Redesigning an antibody Fv against the antitoxin RelB

Our starting design was an antibody Fv set against RelB, an addiction module antitoxin from the Parcubacteria group, with loops from both its heavy and light chains touching the target.

Target sequence: MFEITYHKKIVDDISIISSSHKNAIKKAIEEKLTNSPDFFGKPLQFSLAGLRSLRVGDYRIIFQLKKKEVFIILIAHRSVVYTLVNKRI

Starting design: VH: EVQLLESGGGLVQPGGSLRLSCAASGFTFSLYGMSWVRQAPGKGLEWVSAINNEGTRTYYADSVKGRFTISRDNSKNTLYLQMNSLRAEDTAVYYCAKIALLIDPFEFWGQGTLVTVSS VL: DIVMTQSPDSLAVSLGERATINCKSSQSLFDSLEEENYLAWYQQKPGQPPKLLIYWADIRASGVPDRFSGSGSGTDFTLTISSLQAEDVAVYYCQQTLTYYPTFGQGTKVEIK

Numbering runs sequentially along each chain, and antibody residues are marked heavy or light. All structures here were computed, and each change in binding reflects how a model rated the predicted interface, with nothing measured.

The heavy chain surrounded Phe46 in a target loop, while heavy Leu101 and Leu102 in CDR-H3 lay between the target's Leu44 and a helix carrying Val81, Tyr82 and Val85. Acidic light-chain residues faced the target's Arg55, Arg60 and Arg78.

(1) We began with light Ala61Glu, and predicted binding was essentially unchanged. This CDR-L2 alanine had made no lasting contact, and glutamate only grazed the target's Tyr82. Elsewhere, heavy Asn53 left the target's Leu48, and light Tyr100 lost its backbone hydrogen bond to the target's Gln45. We kept the starting design.

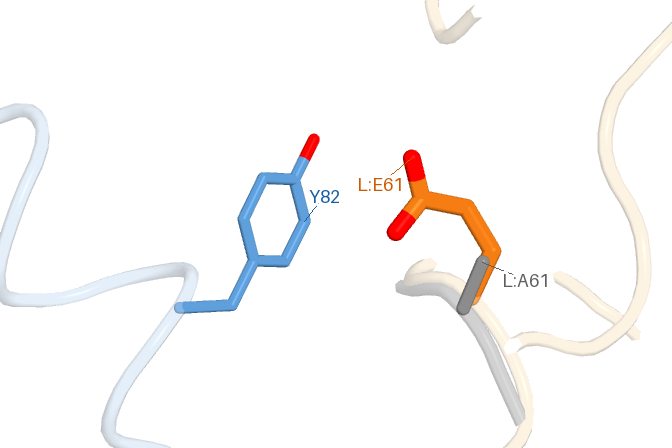
Light Ala61Glu near Tyr82, with the old side chain gray, the new one orange and target residues blue. Each close-up shows one of several predicted models, with close polar atoms joined by dashes; only those that persist from model to model count as bonds in the text.

(2) Heavy Leu31Arg, in CDR-H1, made predicted binding weaker. Leucine had rested against the target's Leu48 and Ile89. Arginine stayed with Ile89 and hydrogen-bonded to its backbone, but gave up Leu48. A charged side chain was probably a poor trade at this greasy patch, and the swap was dropped.

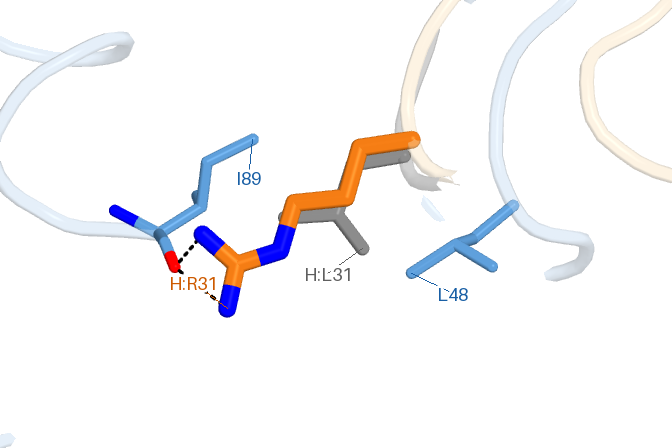
Heavy Leu31Arg beside the target's Leu48 and Ile89.

(3) With heavy Leu31Phe and heavy Asp104Glu together, predicted binding was much weaker. Phenylalanine kept both of leucine's partners and added a backbone hydrogen bond with the target's Leu48. Glutamate, in CDR-H3, still held the target's Gln45 and also reached its backbone. Heavy Leu101 gained the target's Ser47, while heavy Asn53 lost Leu48. These contacts did not explain the drop, and neither swap was kept.

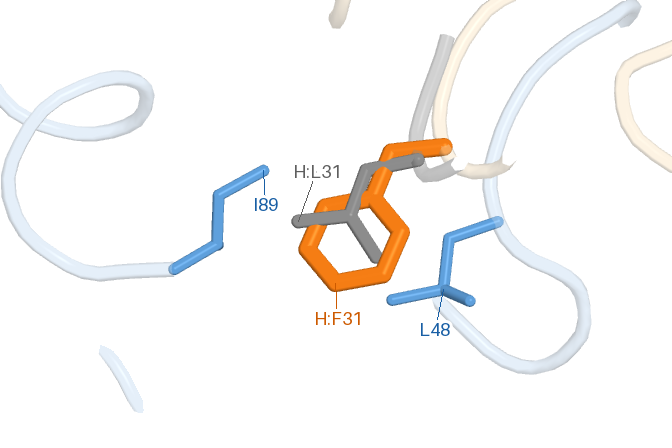
Heavy Leu31Phe with the target's Leu48 and Ile89.

(4) The next candidate paired heavy Ile99Tyr with light Thr99Ile, and predicted binding was sharply reduced. The heavy isoleucine had pressed against the target's Phe46, while the light threonine had only brushed Gln45. The model could not place this candidate reliably, so its contacts were unknown. Tyrosine may have crowded Phe46, but either swap could have been responsible, and both were dropped.

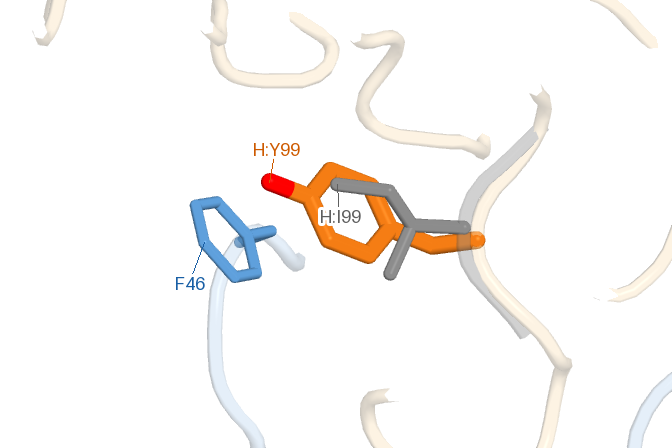
Heavy Ile99Tyr by the target's Phe46, with the variant overlaid on the earlier design's pose.

(5) Light Glu34Met and light Glu35Gln, in CDR-L1, gave stronger predicted binding. Light Glu34 had touched the target's Lys42, hydrogen-bonded to Ser53 and formed a salt bridge with Arg60. Methionine lay against all of these, keeping only a backbone hydrogen bond to Arg60. Glutamine stayed against the target's Arg55 without the old salt bridge. Lysine and arginine have long hydrocarbon stems, so close packing may have mattered more here than charge. With the credit shared, this became the best design so far.

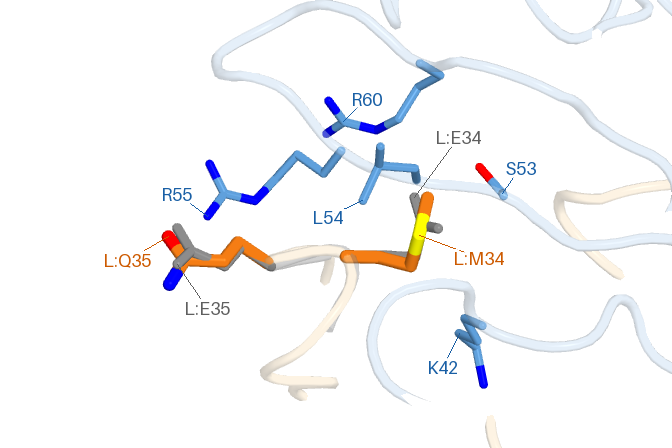
Light Glu34Met and Glu35Gln among the target's Lys42, Ser53, Arg55 and Arg60.

(6) Predicted binding fell steeply with heavy Ile103Leu and light Tyr38Trp. The isoleucine had leaned on the target's Tyr82, and the tyrosine on its Lys42. No trustworthy pose emerged, so we could not tell whether the shifted branch or the larger ring was at fault. Both were set aside.

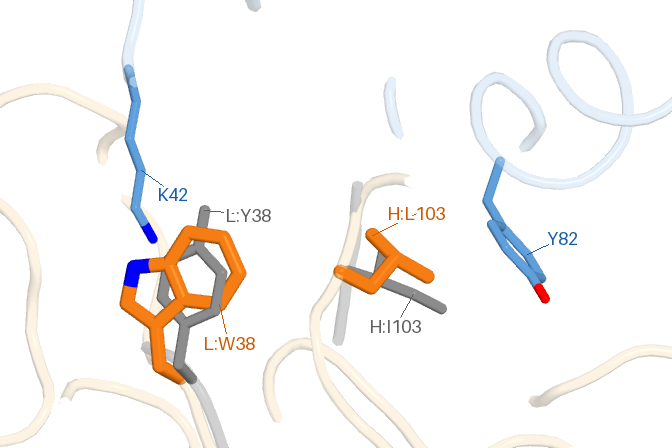
Heavy Ile103Leu and light Tyr38Trp, with the target's Tyr82 and Lys42.

(7) This candidate combined heavy Asn53Ala, light Leu33Gln and light Ala61Glu, and predicted binding improved. In CDR-H2, alanine preserved asparagine's backbone hydrogen bond with the target's Phe46 and its contacts with Ser47 and Leu48, while neighboring heavy Glu54 also met Leu48. Light Leu33 had simply touched the target's Lys42. Glutamine did that too, adding a hydrogen bond to the backbone of Phe40 and another from its own backbone to Arg55. Light Glu61 again only skimmed the target's Tyr82. The new bonds were a plausible source of the gain, though that swap was never tested alone. All three went forward in the best design so far.

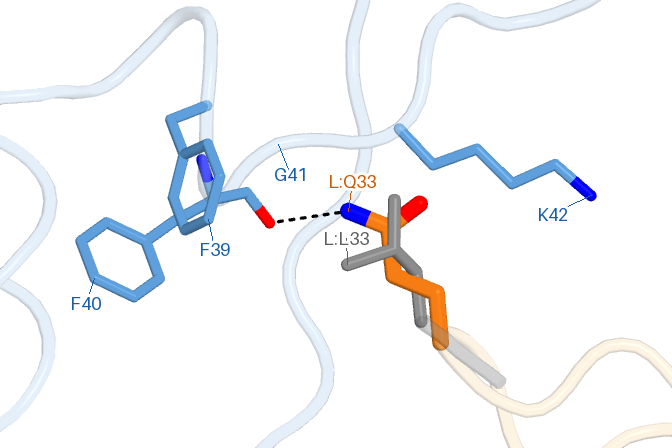
Light Leu33Gln beside the target's Phe39, Phe40, Gly41 and Lys42.

(8) Heavy Glu54Ala left predicted binding about the same. Alanine gave up glutamate's contact with the target's Leu48, suggesting that this contact contributed little. The glutamate stayed.

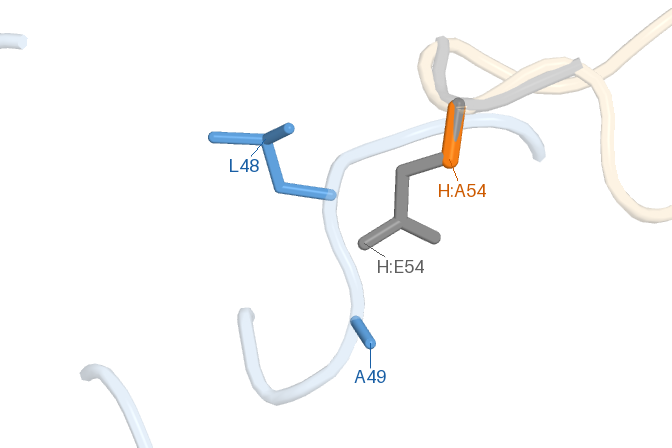
Heavy Glu54Ala near the target's Leu48 and Ala49.

(9) With heavy Glu107Trp, in CDR-H3, predicted binding became far weaker. Glutamate had touched and hydrogen-bonded to the target's Tyr82, whereas tryptophan found no stable partner. Heavy Leu101, heavy Leu102 and light Asp31 also lost the target's Ile89, Leu44 and Lys42, respectively, as though the bulky ring had unsettled the wider fit. We discarded it.

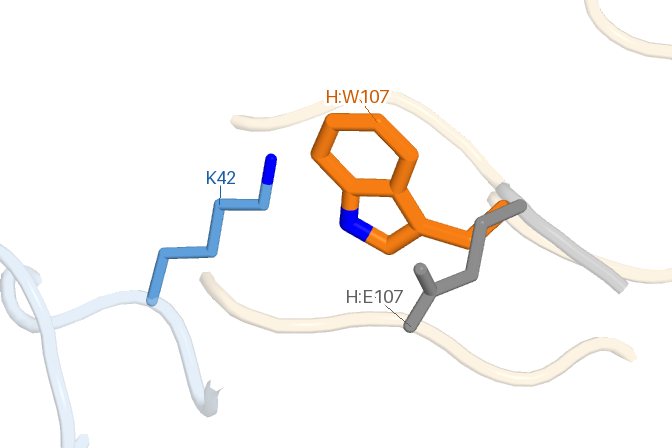
Heavy Glu107Trp and the target's Lys42, with the old binder overlaid on the new pose.

(10) Heavy Glu107Asp improved predicted binding. Aspartate kept both the contact and the hydrogen bond with the target's Tyr82, while heavy Ala53 slipped off the target's Leu48. The shorter acid may have held the same bond with less freedom to move, though the contacts alone did not explain the gain. This was now the best design so far.

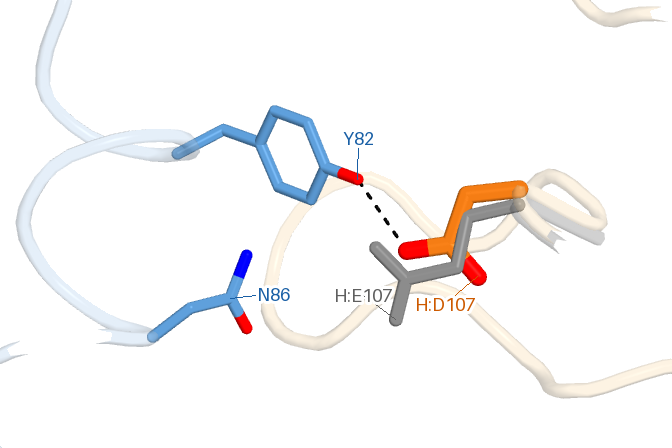
Heavy Glu107Asp with the target's Tyr82 and Asn86.

(11) Light Leu98Phe, in CDR-L3, made no real difference to predicted binding. Both side chains sat at the fringe of the target's Gln45. Light Tyr38 gained a hydrogen bond to the target's Lys42 without evident benefit, and we kept the leucine.

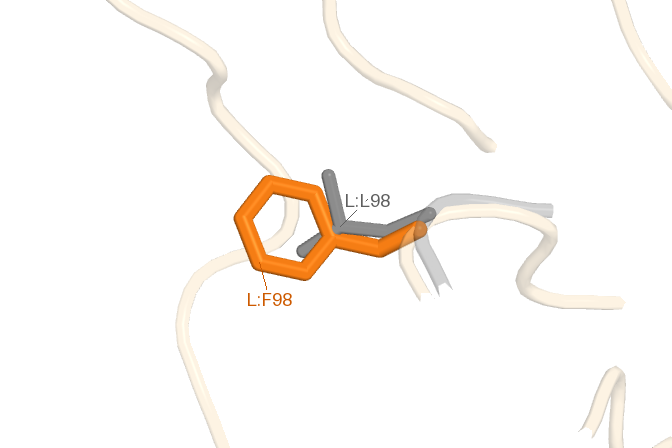
Light Leu98Phe, with no target residue near enough to draw.

(12) Heavy Asp107Tyr greatly reduced predicted binding. A large ring replaced the small acid that had bonded to the target's Tyr82, and the model found no dependable arrangement for the complex. As with tryptophan, bulk or the missing carboxylate may have been the cause. Aspartate remained.

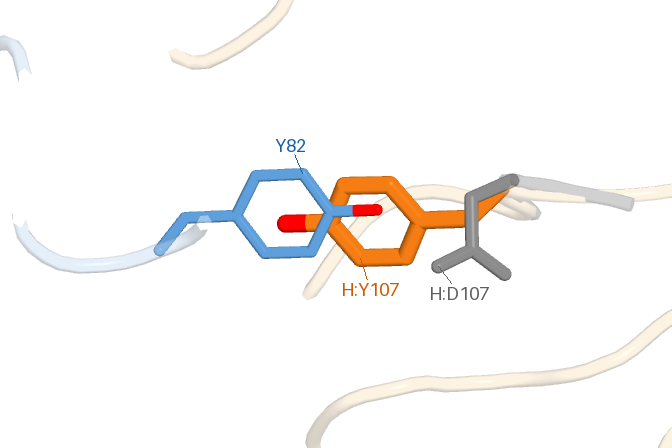
Heavy Asp107Tyr by the target's Tyr82, with the variant superimposed on the earlier design's pose.

(13) For heavy Ile99Phe, light Gln33Asp and light Thr97Gln together, predicted binding was far weaker. The original residues had engaged the target at Phe46, around Phe40, Lys42 and Arg55, and at Gln45, respectively. The new pose was too uncertain to read. An aromatic at heavy position 99 had again accompanied a large loss, but again alongside other swaps. None was kept.

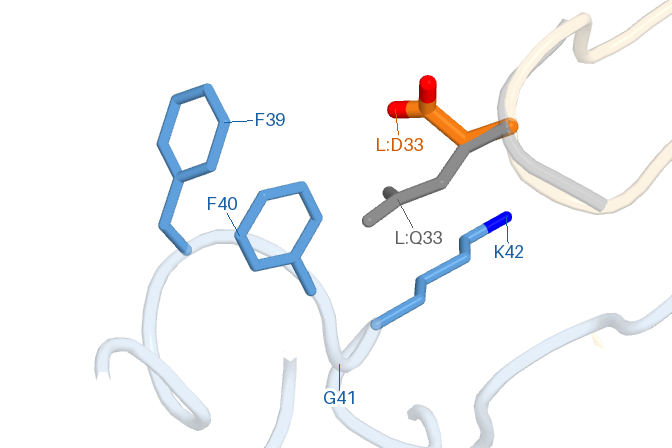
Light Gln33Asp near the target's Phe39 to Lys42, with the variant overlaid on the earlier design's pose.

(14) Heavy Asp107Phe also weakened predicted binding greatly. Phenylalanine touched the target's Tyr82 but could not hydrogen-bond to it. Heavy Ala53 regained the target's Leu48, and light Leu98 and Tyr100 made backbone hydrogen bonds to its Gln45, without making up the loss. Touching Tyr82 was apparently not enough, and we kept aspartate.

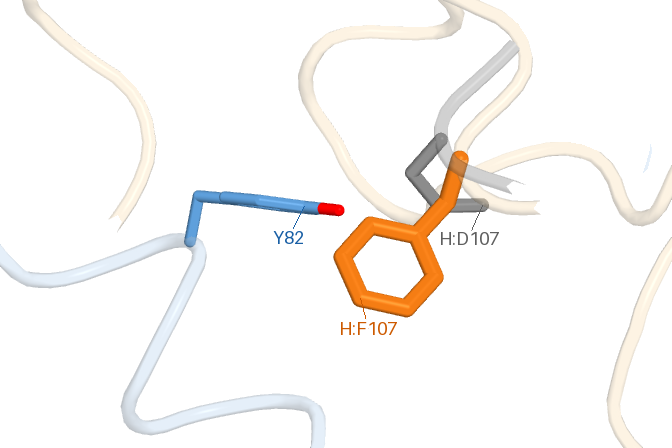
Heavy Asp107Phe against the target's Tyr82.

(15) Heavy Tyr32Leu, Gly33Ser and Glu54Thr together left predicted binding much reduced. Leucine lost tyrosine's hydrogen bond to the target's Asn86, and threonine lost glutamate's hold on Leu48 and the Ala49 backbone. Serine touched the target's Phe46 and bonded to its backbone, replacing glycine's backbone-to-backbone bond. Despite new contacts elsewhere, heavy Ala53 let go of the target's Phe46 and Ser47, and heavy Asp104 lost its bond to Gln45. Since alanine had been tolerated at heavy position 54, the CDR-H1 swaps seemed likelier causes. All were dropped.

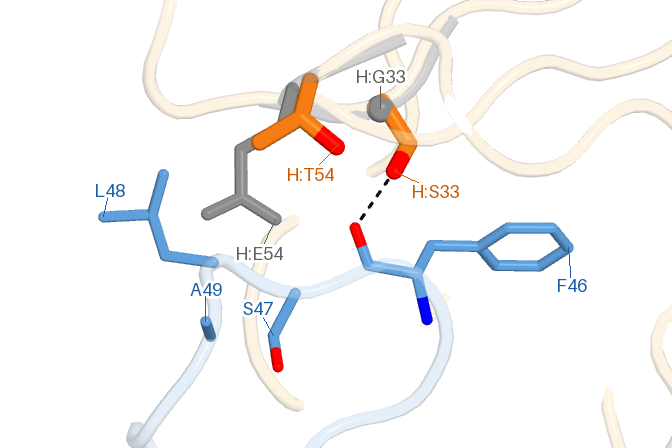
Heavy Gly33Ser and Glu54Thr along the target's Phe46, Ser47, Leu48 and Ala49.

The best design overall was candidate 10, carrying heavy Asn53Ala and Glu107Asp with light Leu33Gln, Glu34Met, Glu35Gln and Ala61Glu. Its predicted binding was far stronger than at the start, and its interface was modelled with confidence.

Final design: VH: EVQLLESGGGLVQPGGSLRLSCAASGFTFSLYGMSWVRQAPGKGLEWVSAINAEGTRTYYADSVKGRFTISRDNSKNTLYLQMNSLRAEDTAVYYCAKIALLIDPFDFWGQGTLVTVSS VL: DIVMTQSPDSLAVSLGERATINCKSSQSLFDSQMQENYLAWYQQKPGQPPKLLIYWADIRESGVPDRFSGSGSGTDFTLTISSLQAEDVAVYYCQQTLTYYPTFGQGTKVEIK

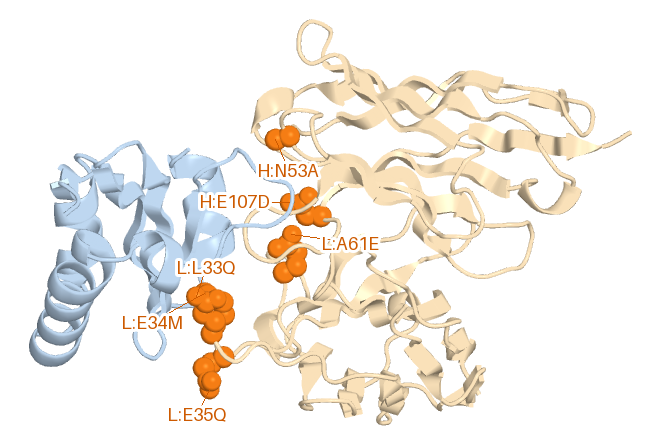
The final complex, with the target pale blue, the binder pale orange and side chains that differ from the start as orange spheres.

So what did this target want? The predictions favored a snug enclosure for its Phe46, including heavy Gly33 and Ile99, and leucines at heavy positions 31, 101 and 102 over its hydrophobic surface. At its Tyr82, they favored a small hydrogen-bonding acid, heavy Asp107. Near its Lys42, Arg55 and Arg60, they favored neutral, flexible side chains at light positions 33 to 35, while light Glu36 and Asp58 kept their salt bridges to Arg78. Heavy position 54 and light positions 61 and 98 seemed to matter little. The predictions argued against aromatics at heavy position 107, arginine at heavy position 31 and, less certainly, added bulk around the target's Phe46.